# A minibinder against a Campylobacterota MPN domain protein

The target is an MPN domain-containing protein from Campylobacterota, possibly one domain of a longer chain. The binder has 89 residues.

Target sequence: MKSQYTLKELLLMVQEEVQRSHLDRITSASDVYCVLYDYADKDQEHFLLLTLDGASKIIEKRVIHIGTLNQSLVHPREIFRPAITDGAAGIVIAHNHPSRTIEPSRADIQITQRLKEVAKLVGIELLDHVILTEQGFYSFSEEGDL

Starting binder: MSSSSSSSSGRARILTPEELVSRARALRRFFDSVQSTRDSSGGASAEEKRLFRRALFLLKLLVELYPGLSPEADRILDELERESDEFFR

Here is the predicted structure of the unmutated complex.
Amino acid sequence: MKSQYTLKELLLMVQEEVQRSHLDRITSASDVYCVLYDYADKDQEHFLLLTLDGASKIIEKRVIHIGTLNQSLVHPREIFRPAITDGAAGIVIAHNHPSRTIEPSRADIQITQRLKEVAKLVGIELLDHVILTEQGFYSFSEEGDL
Amino acid sequence: MSSSSSSSSGRARILTPEELVSRARALRRFFDSVQSTRDSSGGASAEEKRLFRRALFLLKLLVELYPGLSPEADRILDELERESDEFFR
Repeated sequence: MKSQYTLKELLLMVQEEVQRSHLDRITSASDVYCVLYDYADKDQEHFLLLTLDGASKIIEKRVIHIGTLNQSLVHPREIFRPAITDGAAGIVIAHNHPSRTIEPSRADIQITQRLKEVAKLVGIELLDHVILTEQGFYSFSEEGDL
Repeated sequence: MSSSSSSSSGRARILTPEELVSRARALRRFFDSVQSTRDSSGGASAEEKRLFRRALFLLKLLVELYPGLSPEADRILDELERESDEFFR
């Protein structure tokens, strides 16, 4: 075994180890990051949906939209149609920031609030919105912004 | 046969505690080498800082997946996080 690694070699090893972690339940934003790891360094924004059952087990992972996000492109129907179809008890939404800015944009905040309002009406809980970057994440729930 | 001995977490363990410590120590050695060459302008390139922060983040994430599995790795990475936050500012 090689006794010393360059920083880049170490990073590639650790990246492969994250990719091989298999999660079937979501109990934290760290779990969300691991499940959605392949999207964290995409060069376009991907808006993602995880549907969960009553035991927080992942039902399905979907890409809802690719490209610059705005409220007309991430419509509640595109979130709640699949959530209802899956019989979800709760959902997690996520998207990546190619800019590496961790903090949510004004659009991110507006989309989150709108989806939270609809979630209450349809009875499918919005558990979190997680912003993914290559070196960190922002959780609306953990930051008290949900 | 082996199905009756299942863990409840649903996570497969992919690293041993010793492997996690080895990775954390490798990252510590990189940081220490940068520190020893530091002047007032900094000792690591912007790209090296970015790669370091990504590796630190991913290692902490791996430790979090298995709480308590590797206290030594957890300690090393917590110390690195605090020290590098100050040093790379």

The site spans the target's helix from Leu7 to Arg20, a second helical stretch from Ser30 to Tyr37, and a loop and strand from Glu134 to Phe137. The binder meets it with two helices and an N-terminal loop.

All structures and binding changes here are computational predictions, with no laboratory measurement behind them. Each round mutates the reference, the best design so far, and its mutations carry forward only if it becomes the new reference. Mutated residues belong to the binder and their contact partners to the target.

## Round 1: Arg23→Tyr/Leu27→Ile/Ala55→Met

In the binder's first helix, Arg23 touches the target's Leu10 and Met13, and Leu27 touches Leu10. In its second, Ala55 grazes Leu11. The variant's predicted engagement fades sharply. Tyr23 lies against Met13, Val14 and Glu17, Ile27 keeps Leu10, and Met55 reaches Leu7 and Leu10. The binder's Leu58 loses Gln15 and Val18, suggesting that added bulk shifts the second helix.

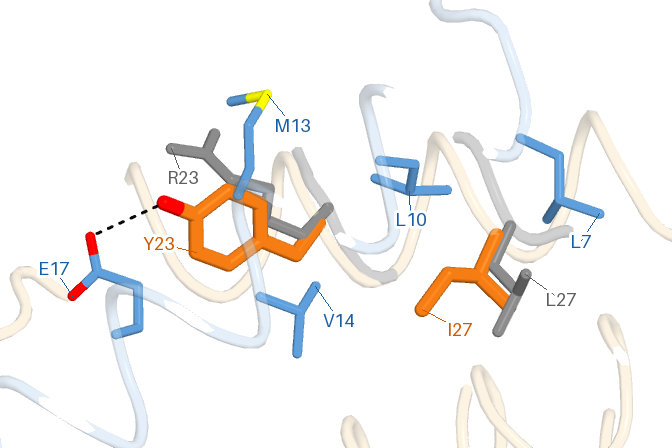
Arg23→Tyr/Leu27→Ile near target Leu10, Met13, Val14 and Glu17, with old side chains gray, new ones orange and target residues blue. In every panel, a dashed line is a polar contact in that particular model; the discussion ignores those that don't recur across predictions.

## Round 2: Arg53→His

Arg53, in the second helix, rests against the target's Gln135. With histidine, the binder is predicted to perform like the reference. His53 only brushes Gln135, so that contact probably contributes little.

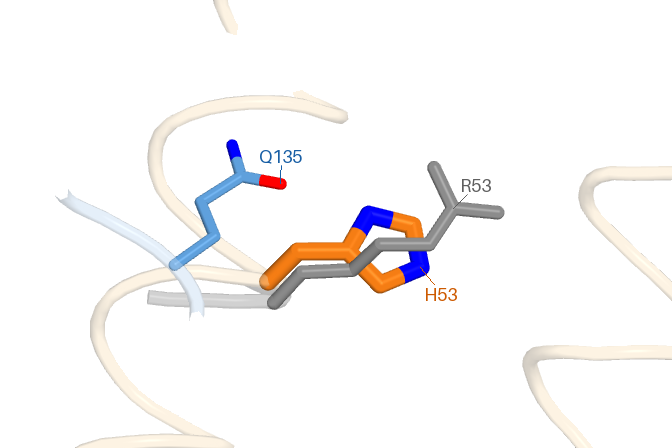
Arg53→His beside target Gln135.

## Round 3: Ala26→Met

Ala26, in the first helix, touches the target's Leu10. The methionine variant is on par with the reference in predicted affinity. Met26 keeps Leu10 and adds Tyr5, so there seems to be room here but little to gain.

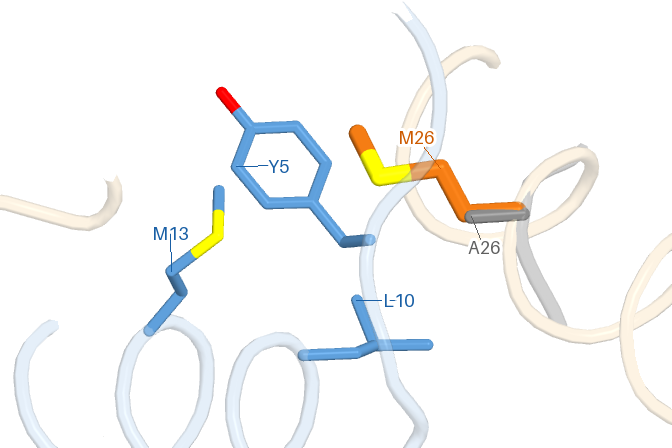
Ala26→Met with target Tyr5, Leu10 and Met13.

## Round 4: Ala55→Gly

Ala55 makes only glancing contact with the target's Leu11. With glycine, predicted engagement drops steeply. The glancing contact persists, but the binder's Arg54 loses its salt bridge to Asp41. Glycine may loosen the helix and leave hydrophobic space unfilled.

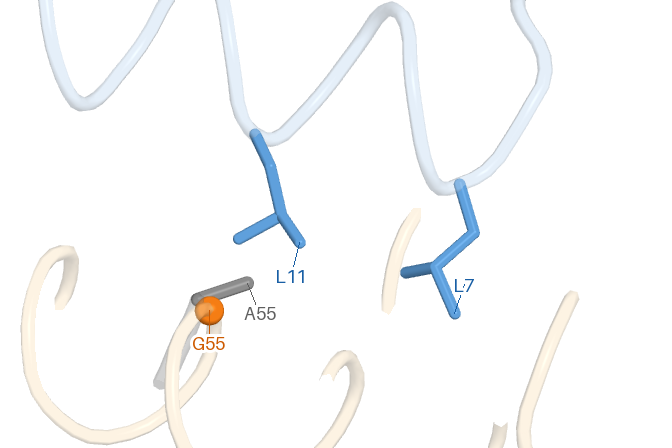
Ala55→Gly near target Leu7 and Leu11.

## Round 5: Arg54→Thr/Leu59→Trp/Glu64→Tyr

Along the second helix, Arg54 touches the target's Leu11, hydrogen-bonds to Tyr37 and forms salt bridges with Asp41 and Glu134. Leu59 touches Val14, and Glu64 hydrogen-bonds to Ser30. The variant is predicted to underperform the reference. Thr54 keeps only Leu11, Trp59 adds Met13 and a hydrogen bond to the Leu10 backbone, and Tyr64 bonds to Ser28. Losing the arginine's polar network is one plausible cause.

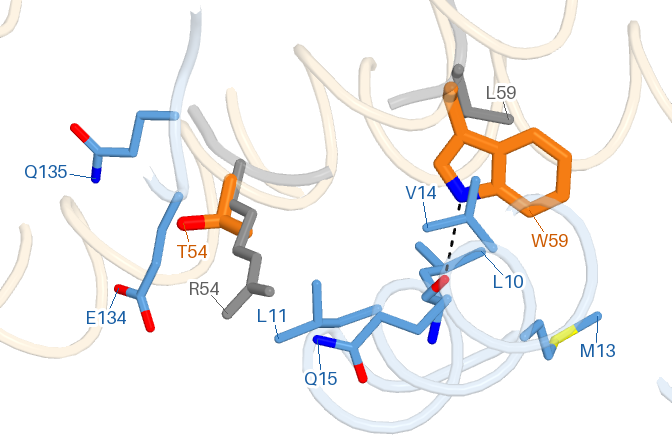
Arg54→Thr/Leu59→Trp near target Leu10, Leu11, Met13, Val14 and Glu134.

## Round 6: Arg50→Glu/Phe57→Tyr/Leu59→Met

Arg50, in the second helix, pairs with the target's Glu134 while lying near the like-charged Arg100. Phe57 sits against Tyr33, Gln135, Gly136 and Phe137, and Leu59 against Val14. Predicted binding is far looser than in the reference. The variant cannot be placed reliably on the target, so no contacts explain the loss, though Glu50 might repel Glu134.

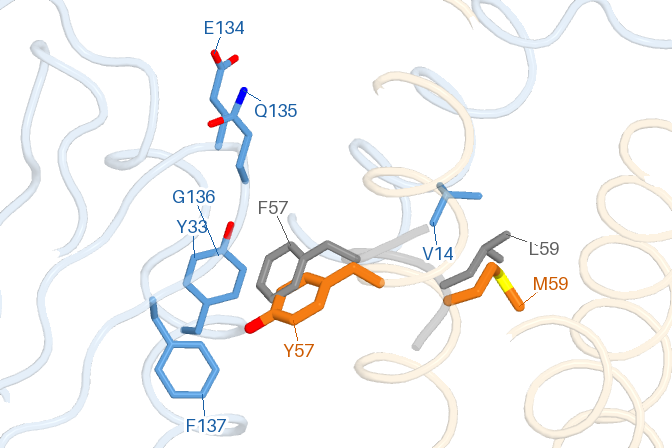
Phe57→Tyr/Leu59→Met with target Val14, Tyr33 and Gln135 to Phe137.

## Round 7: Ala55→Met

Ala55, which skims the target's Leu11, now changes to methionine alone. Predicted engagement weakens greatly. Met55 contacts Leu10, Leu11 and Val14, but the binder's Arg23 and Leu27 both lose Leu10. The long side chain may wedge the first helix away, and could also account for round 1.

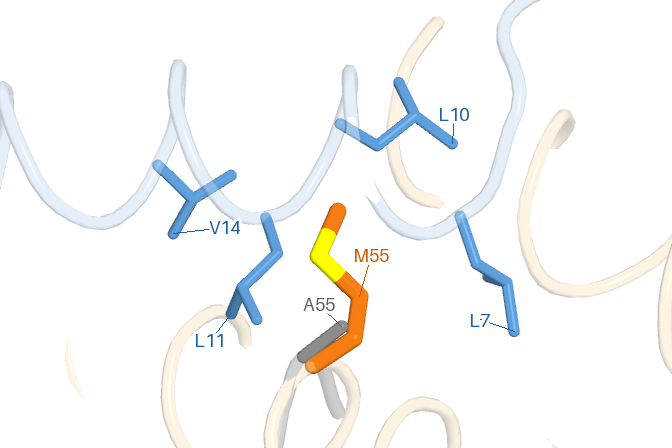
Ala55→Met among target Leu7, Leu10, Leu11 and Val14.

## Round 8: Arg54→Gly

Arg54 links the second helix to the target's Leu11, Tyr37, Asp41 and Glu134. With glycine, the binder is expected to underperform the reference. Gly54 merely grazes Leu11 and Gln135. As with threonine in round 5, the salt bridges and hydrogen bond vanish, suggesting that this site benefits from a long, positive side chain.

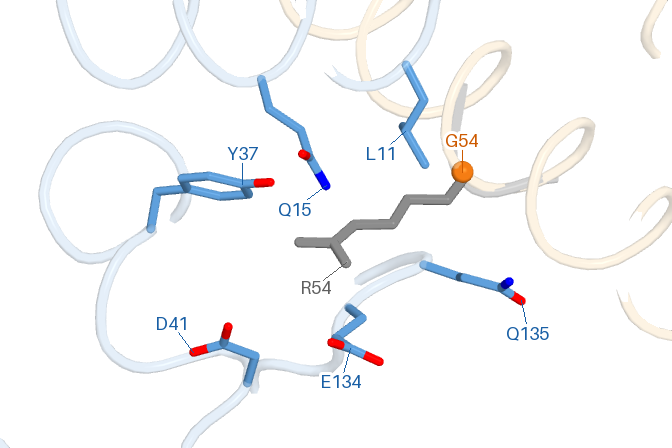
Arg54→Gly with target Leu11, Tyr37, Asp41 and Glu134.

## Round 9: Phe57→Leu

Phe57 covers the target's Tyr33, Gln135, Gly136 and Phe137. The leucine variant is predicted to bind more loosely than the reference. Leu57 keeps the others but falls short of Phe137, so this aromatic patch appears to prefer a broad ring.

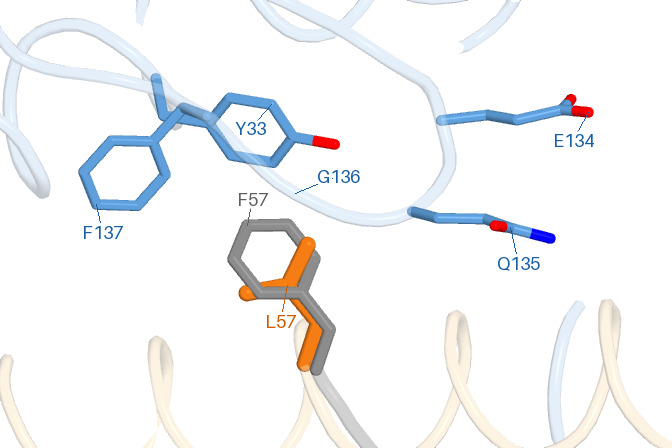
Phe57→Leu against target Tyr33, Gln135, Gly136 and Phe137.

## Round 10: Ala55→Ile

Ala55 offers the target's Leu11 just a methyl group. With isoleucine, predicted engagement strengthens, and this variant becomes the reference. Ile55 nestles against Leu7, Leu10 and Leu11, while the binder's Arg23 gains Val14 and its Glu48 gains Leu7. A compact, branched side chain seems to fill space that glycine and alanine leave, without the displacement seen with methionine.

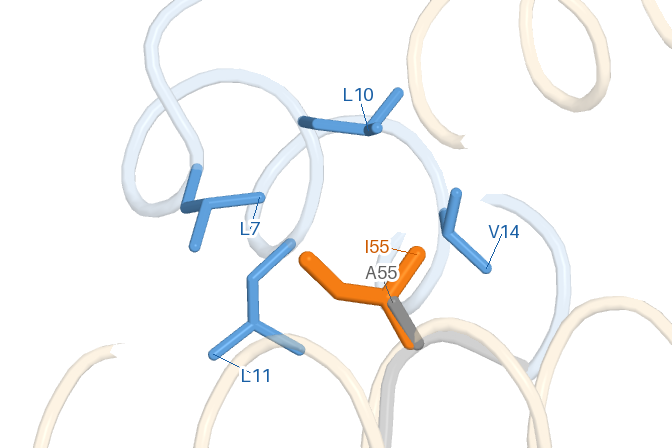
Ala55→Ile among target Leu7, Leu10, Leu11 and Val14.

## Round 11: Phe30→Trp/Arg50→Glu/Leu61→Arg

Phe30, in the first helix, touches the target's Leu7. In the second, Arg50 pairs with Glu134 and makes a backbone hydrogen bond with Gln135, and Leu61 contacts Ser30, Tyr33 and Cys34. The variant is predicted to fall far below the reference. No dependable binding arrangement emerges. Arg50→Glu is shared with round 6, but burying a charge at position 61 could also be responsible.

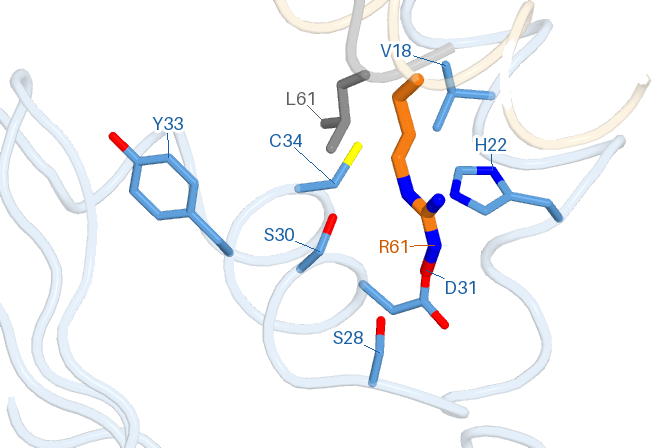
Leu61→Arg near target Val18, Ser30, Tyr33 and Cys34.

## Round 12: Glu64→Ala

Glu64, late in the second helix, hydrogen-bonds to the target's Ser30. With alanine, computed binding is on par with the reference. Ala64 hardly reaches Ser30, so the bond appears dispensable, perhaps because water can replace it.

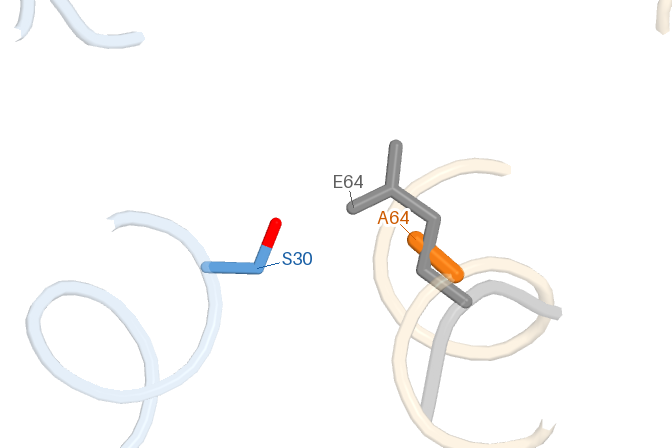
Glu64→Ala beside target Ser30.

## Round 13: Leu27→Trp/Phe30→Leu/Leu61→Ile

Leu27 touches the target's Leu10, Phe30 touches Leu7, and Leu61 meets Ser30, Tyr33 and Cys34. The variant's predicted engagement falls sharply. Trp27 finds no stable partner, Leu30 moves to Leu10, and Ile61 trades Cys34 for Phe137. The binder's Ala26 also loses Leu10. The first helix may fit less well, though no single mutation can be blamed.

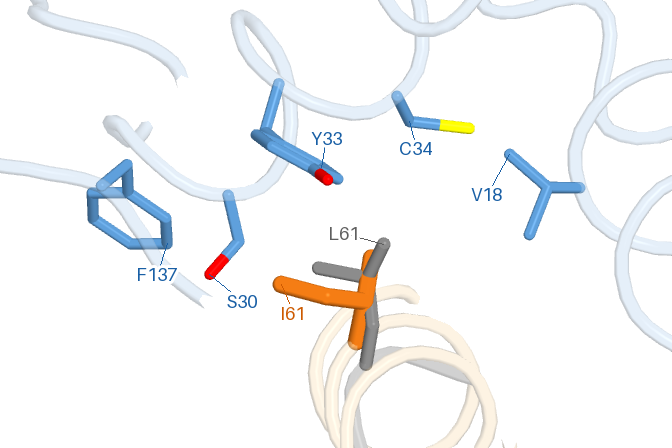
Leu61→Ile with target Ser30, Tyr33, Cys34 and Phe137.

## Round 14: Arg23→Lys/Leu62→Tyr/Leu65→Met

Arg23 lies along the target's Leu10, Met13 and Val14. Late in the second helix, Leu62 touches Glu17 and Val18, and Leu65 touches Cys34. The binder is predicted to underperform the reference by a wide margin. Lys23 loses Val14, Tyr62 loses Val18, and Met65 keeps Cys34. Poorer packing on both valines may contribute.

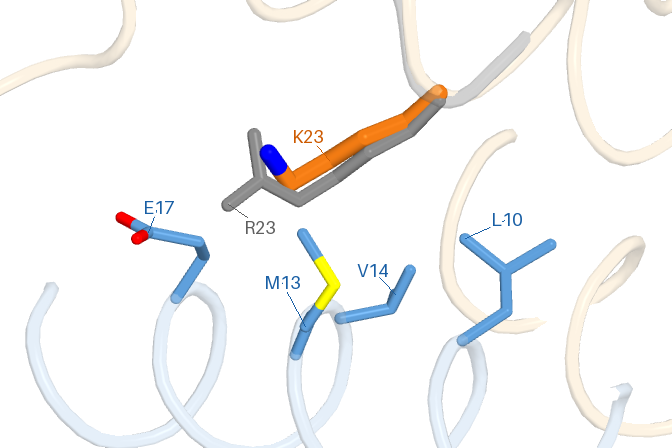
Arg23→Lys along target Leu10, Met13, Val14 and Glu17.

## Round 15: Phe30→Trp

Phe30 rests on the target's Leu7. The tryptophan variant is expected to bind about as tightly as the reference. Trp30 keeps that contact, so either ring seems to fit, and suspicion for round 11 shifts to its other mutations.

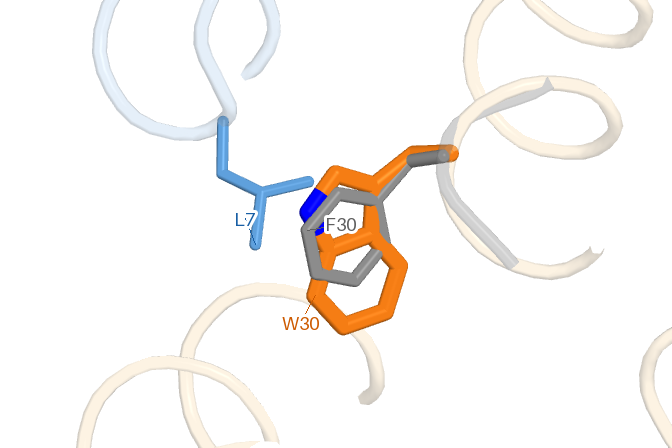
Phe30→Trp against target Leu7.

## Round 16: Leu15→Phe

Leu15, in the binder's N-terminal loop, touches the target's Glu17. With phenylalanine, predicted engagement holds steady. Phe15 keeps the same partner, and a larger hydrophobic group presumably gains little beside a charged residue.

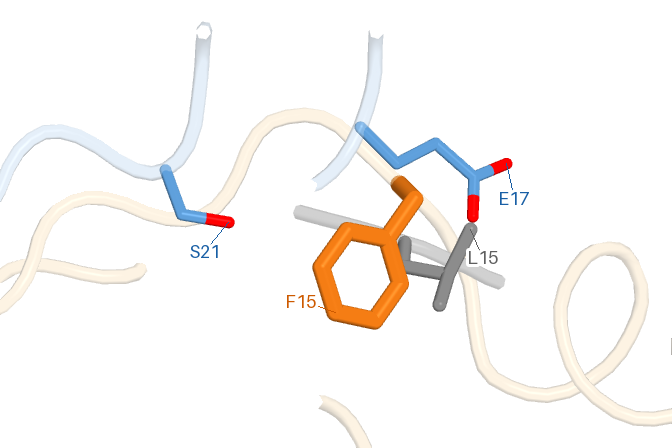
Leu15→Phe near target Glu17 and Ser21.

## Round 17: Gly10→Met/Leu62→Phe/Leu65→Glu

Gly10, in the loop, skims the target's His22, Leu23 and Asp24. Leu62 contacts Glu17 and Val18, and Leu65 contacts Cys34. The variant is predicted to trail the reference badly. Met10 has no lasting contact, and Phe62 keeps only Val18. Glu65 touches His22 and hydrogen-bonds to Ser30 but approaches Asp31, where repulsion may contribute to the loss.

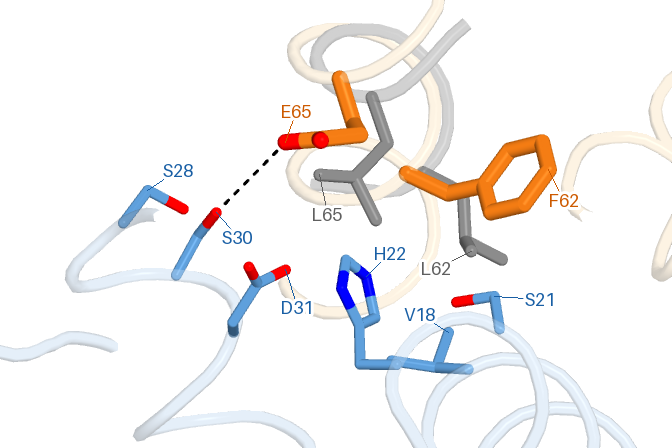
Leu62→Phe/Leu65→Glu near target Val18, His22, Ser30 and Asp31, with the old binder overlaid on the new pose.

## Round 18: Ile14→Pro

Ile14, in the loop, has no persistent target contact in the current reference. With proline, modelled affinity is about level. Pro14 also makes no steady contact, and the loop apparently tolerates its rigidity.

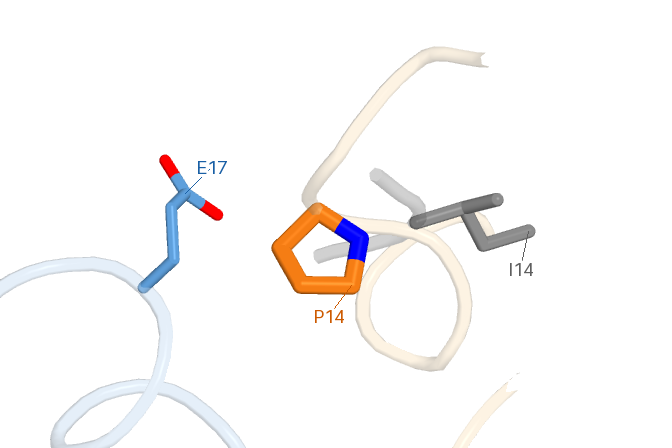
Ile14→Pro near target Glu17.

## Round 19: Arg13→Ala/Arg53→Lys/Leu65→Val

Arg13, in the loop, forms a salt bridge with the target's Glu17 but lies near the like-charged Arg20. Arg53 grazes Gln135, and Leu65 touches Cys34. Predicted engagement increases, and this variant becomes the reference. Ala13 and Lys53 make no steady contacts, Val65 settles against Leu23 and Ser30, and the binder's Arg11 gains a hydrogen bond to the Arg25 backbone. Reduced repulsion or closer packing may help, but the mutations' effects cannot be separated.

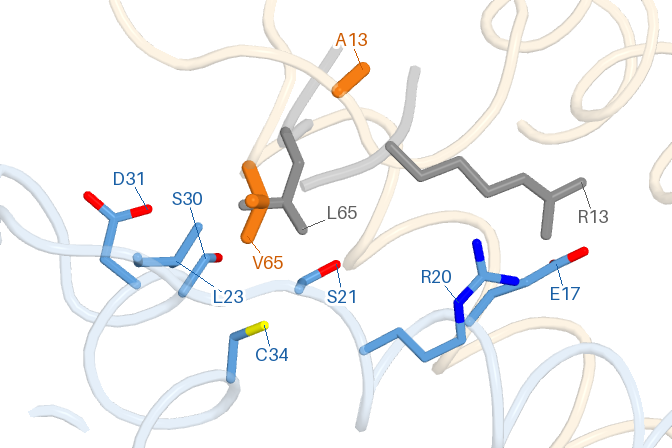
Arg13→Ala/Leu65→Val with target Glu17, Arg20, Leu23, Ser30 and Cys34.

## The final design

The best design carries Arg13→Ala/Arg53→Lys/Ala55→Ile/Leu65→Val. It is predicted to bind far better than the starting binder, with a confidently modelled interface.

Final binder: MSSSSSSSSGRAAILTPEELVSRARALRRFFDSVQSTRDSSGGASAEEKRLFKRILFLLKLLVEVYPGLSPEADRILDELERESDEFFR

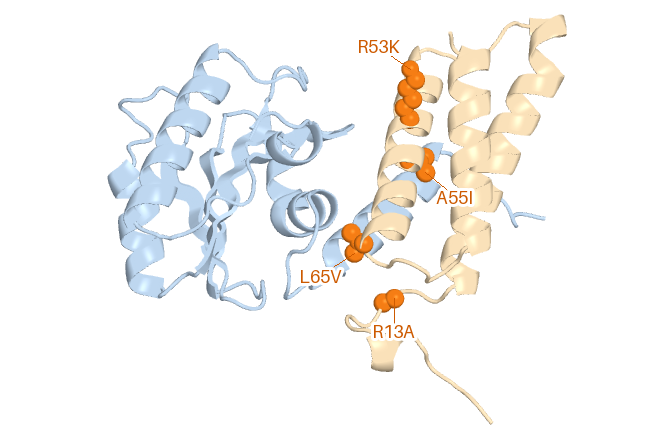
The final complex, with the target pale blue, the binder pale orange and side chains that differ from the start as orange spheres.

## What this target wants from a binder

The predictions favor a closely fitted hydrophobic face on the binder's second helix. Position 55 does best with isoleucine against the target's Leu7, Leu10 and Leu11, and position 57 prefers phenylalanine to leucine against Tyr33 and Phe137. Binder leucines 58, 59, 61 and 62 cover the target's Val14, Val18 and Cys34, supported by Arg23, Leu27 and an aromatic residue at 30 in the first helix, although the leucines and Arg23 are never changed singly.

Arginine is favored at binder position 54, even though its salt bridges are absent from the final model. Valine at 65 and alanine at 13 are supported only as part of a combination. Positions 14, 15, 26, 53 and 64 tolerate the substitutions tried.

The predictions argue against glycine at 54 or 55 and methionine at 55. More tentatively, since these occur only in combinations, they disfavor glutamate at 50 or 65, arginine at 61, and bulky rings at 27 or 62.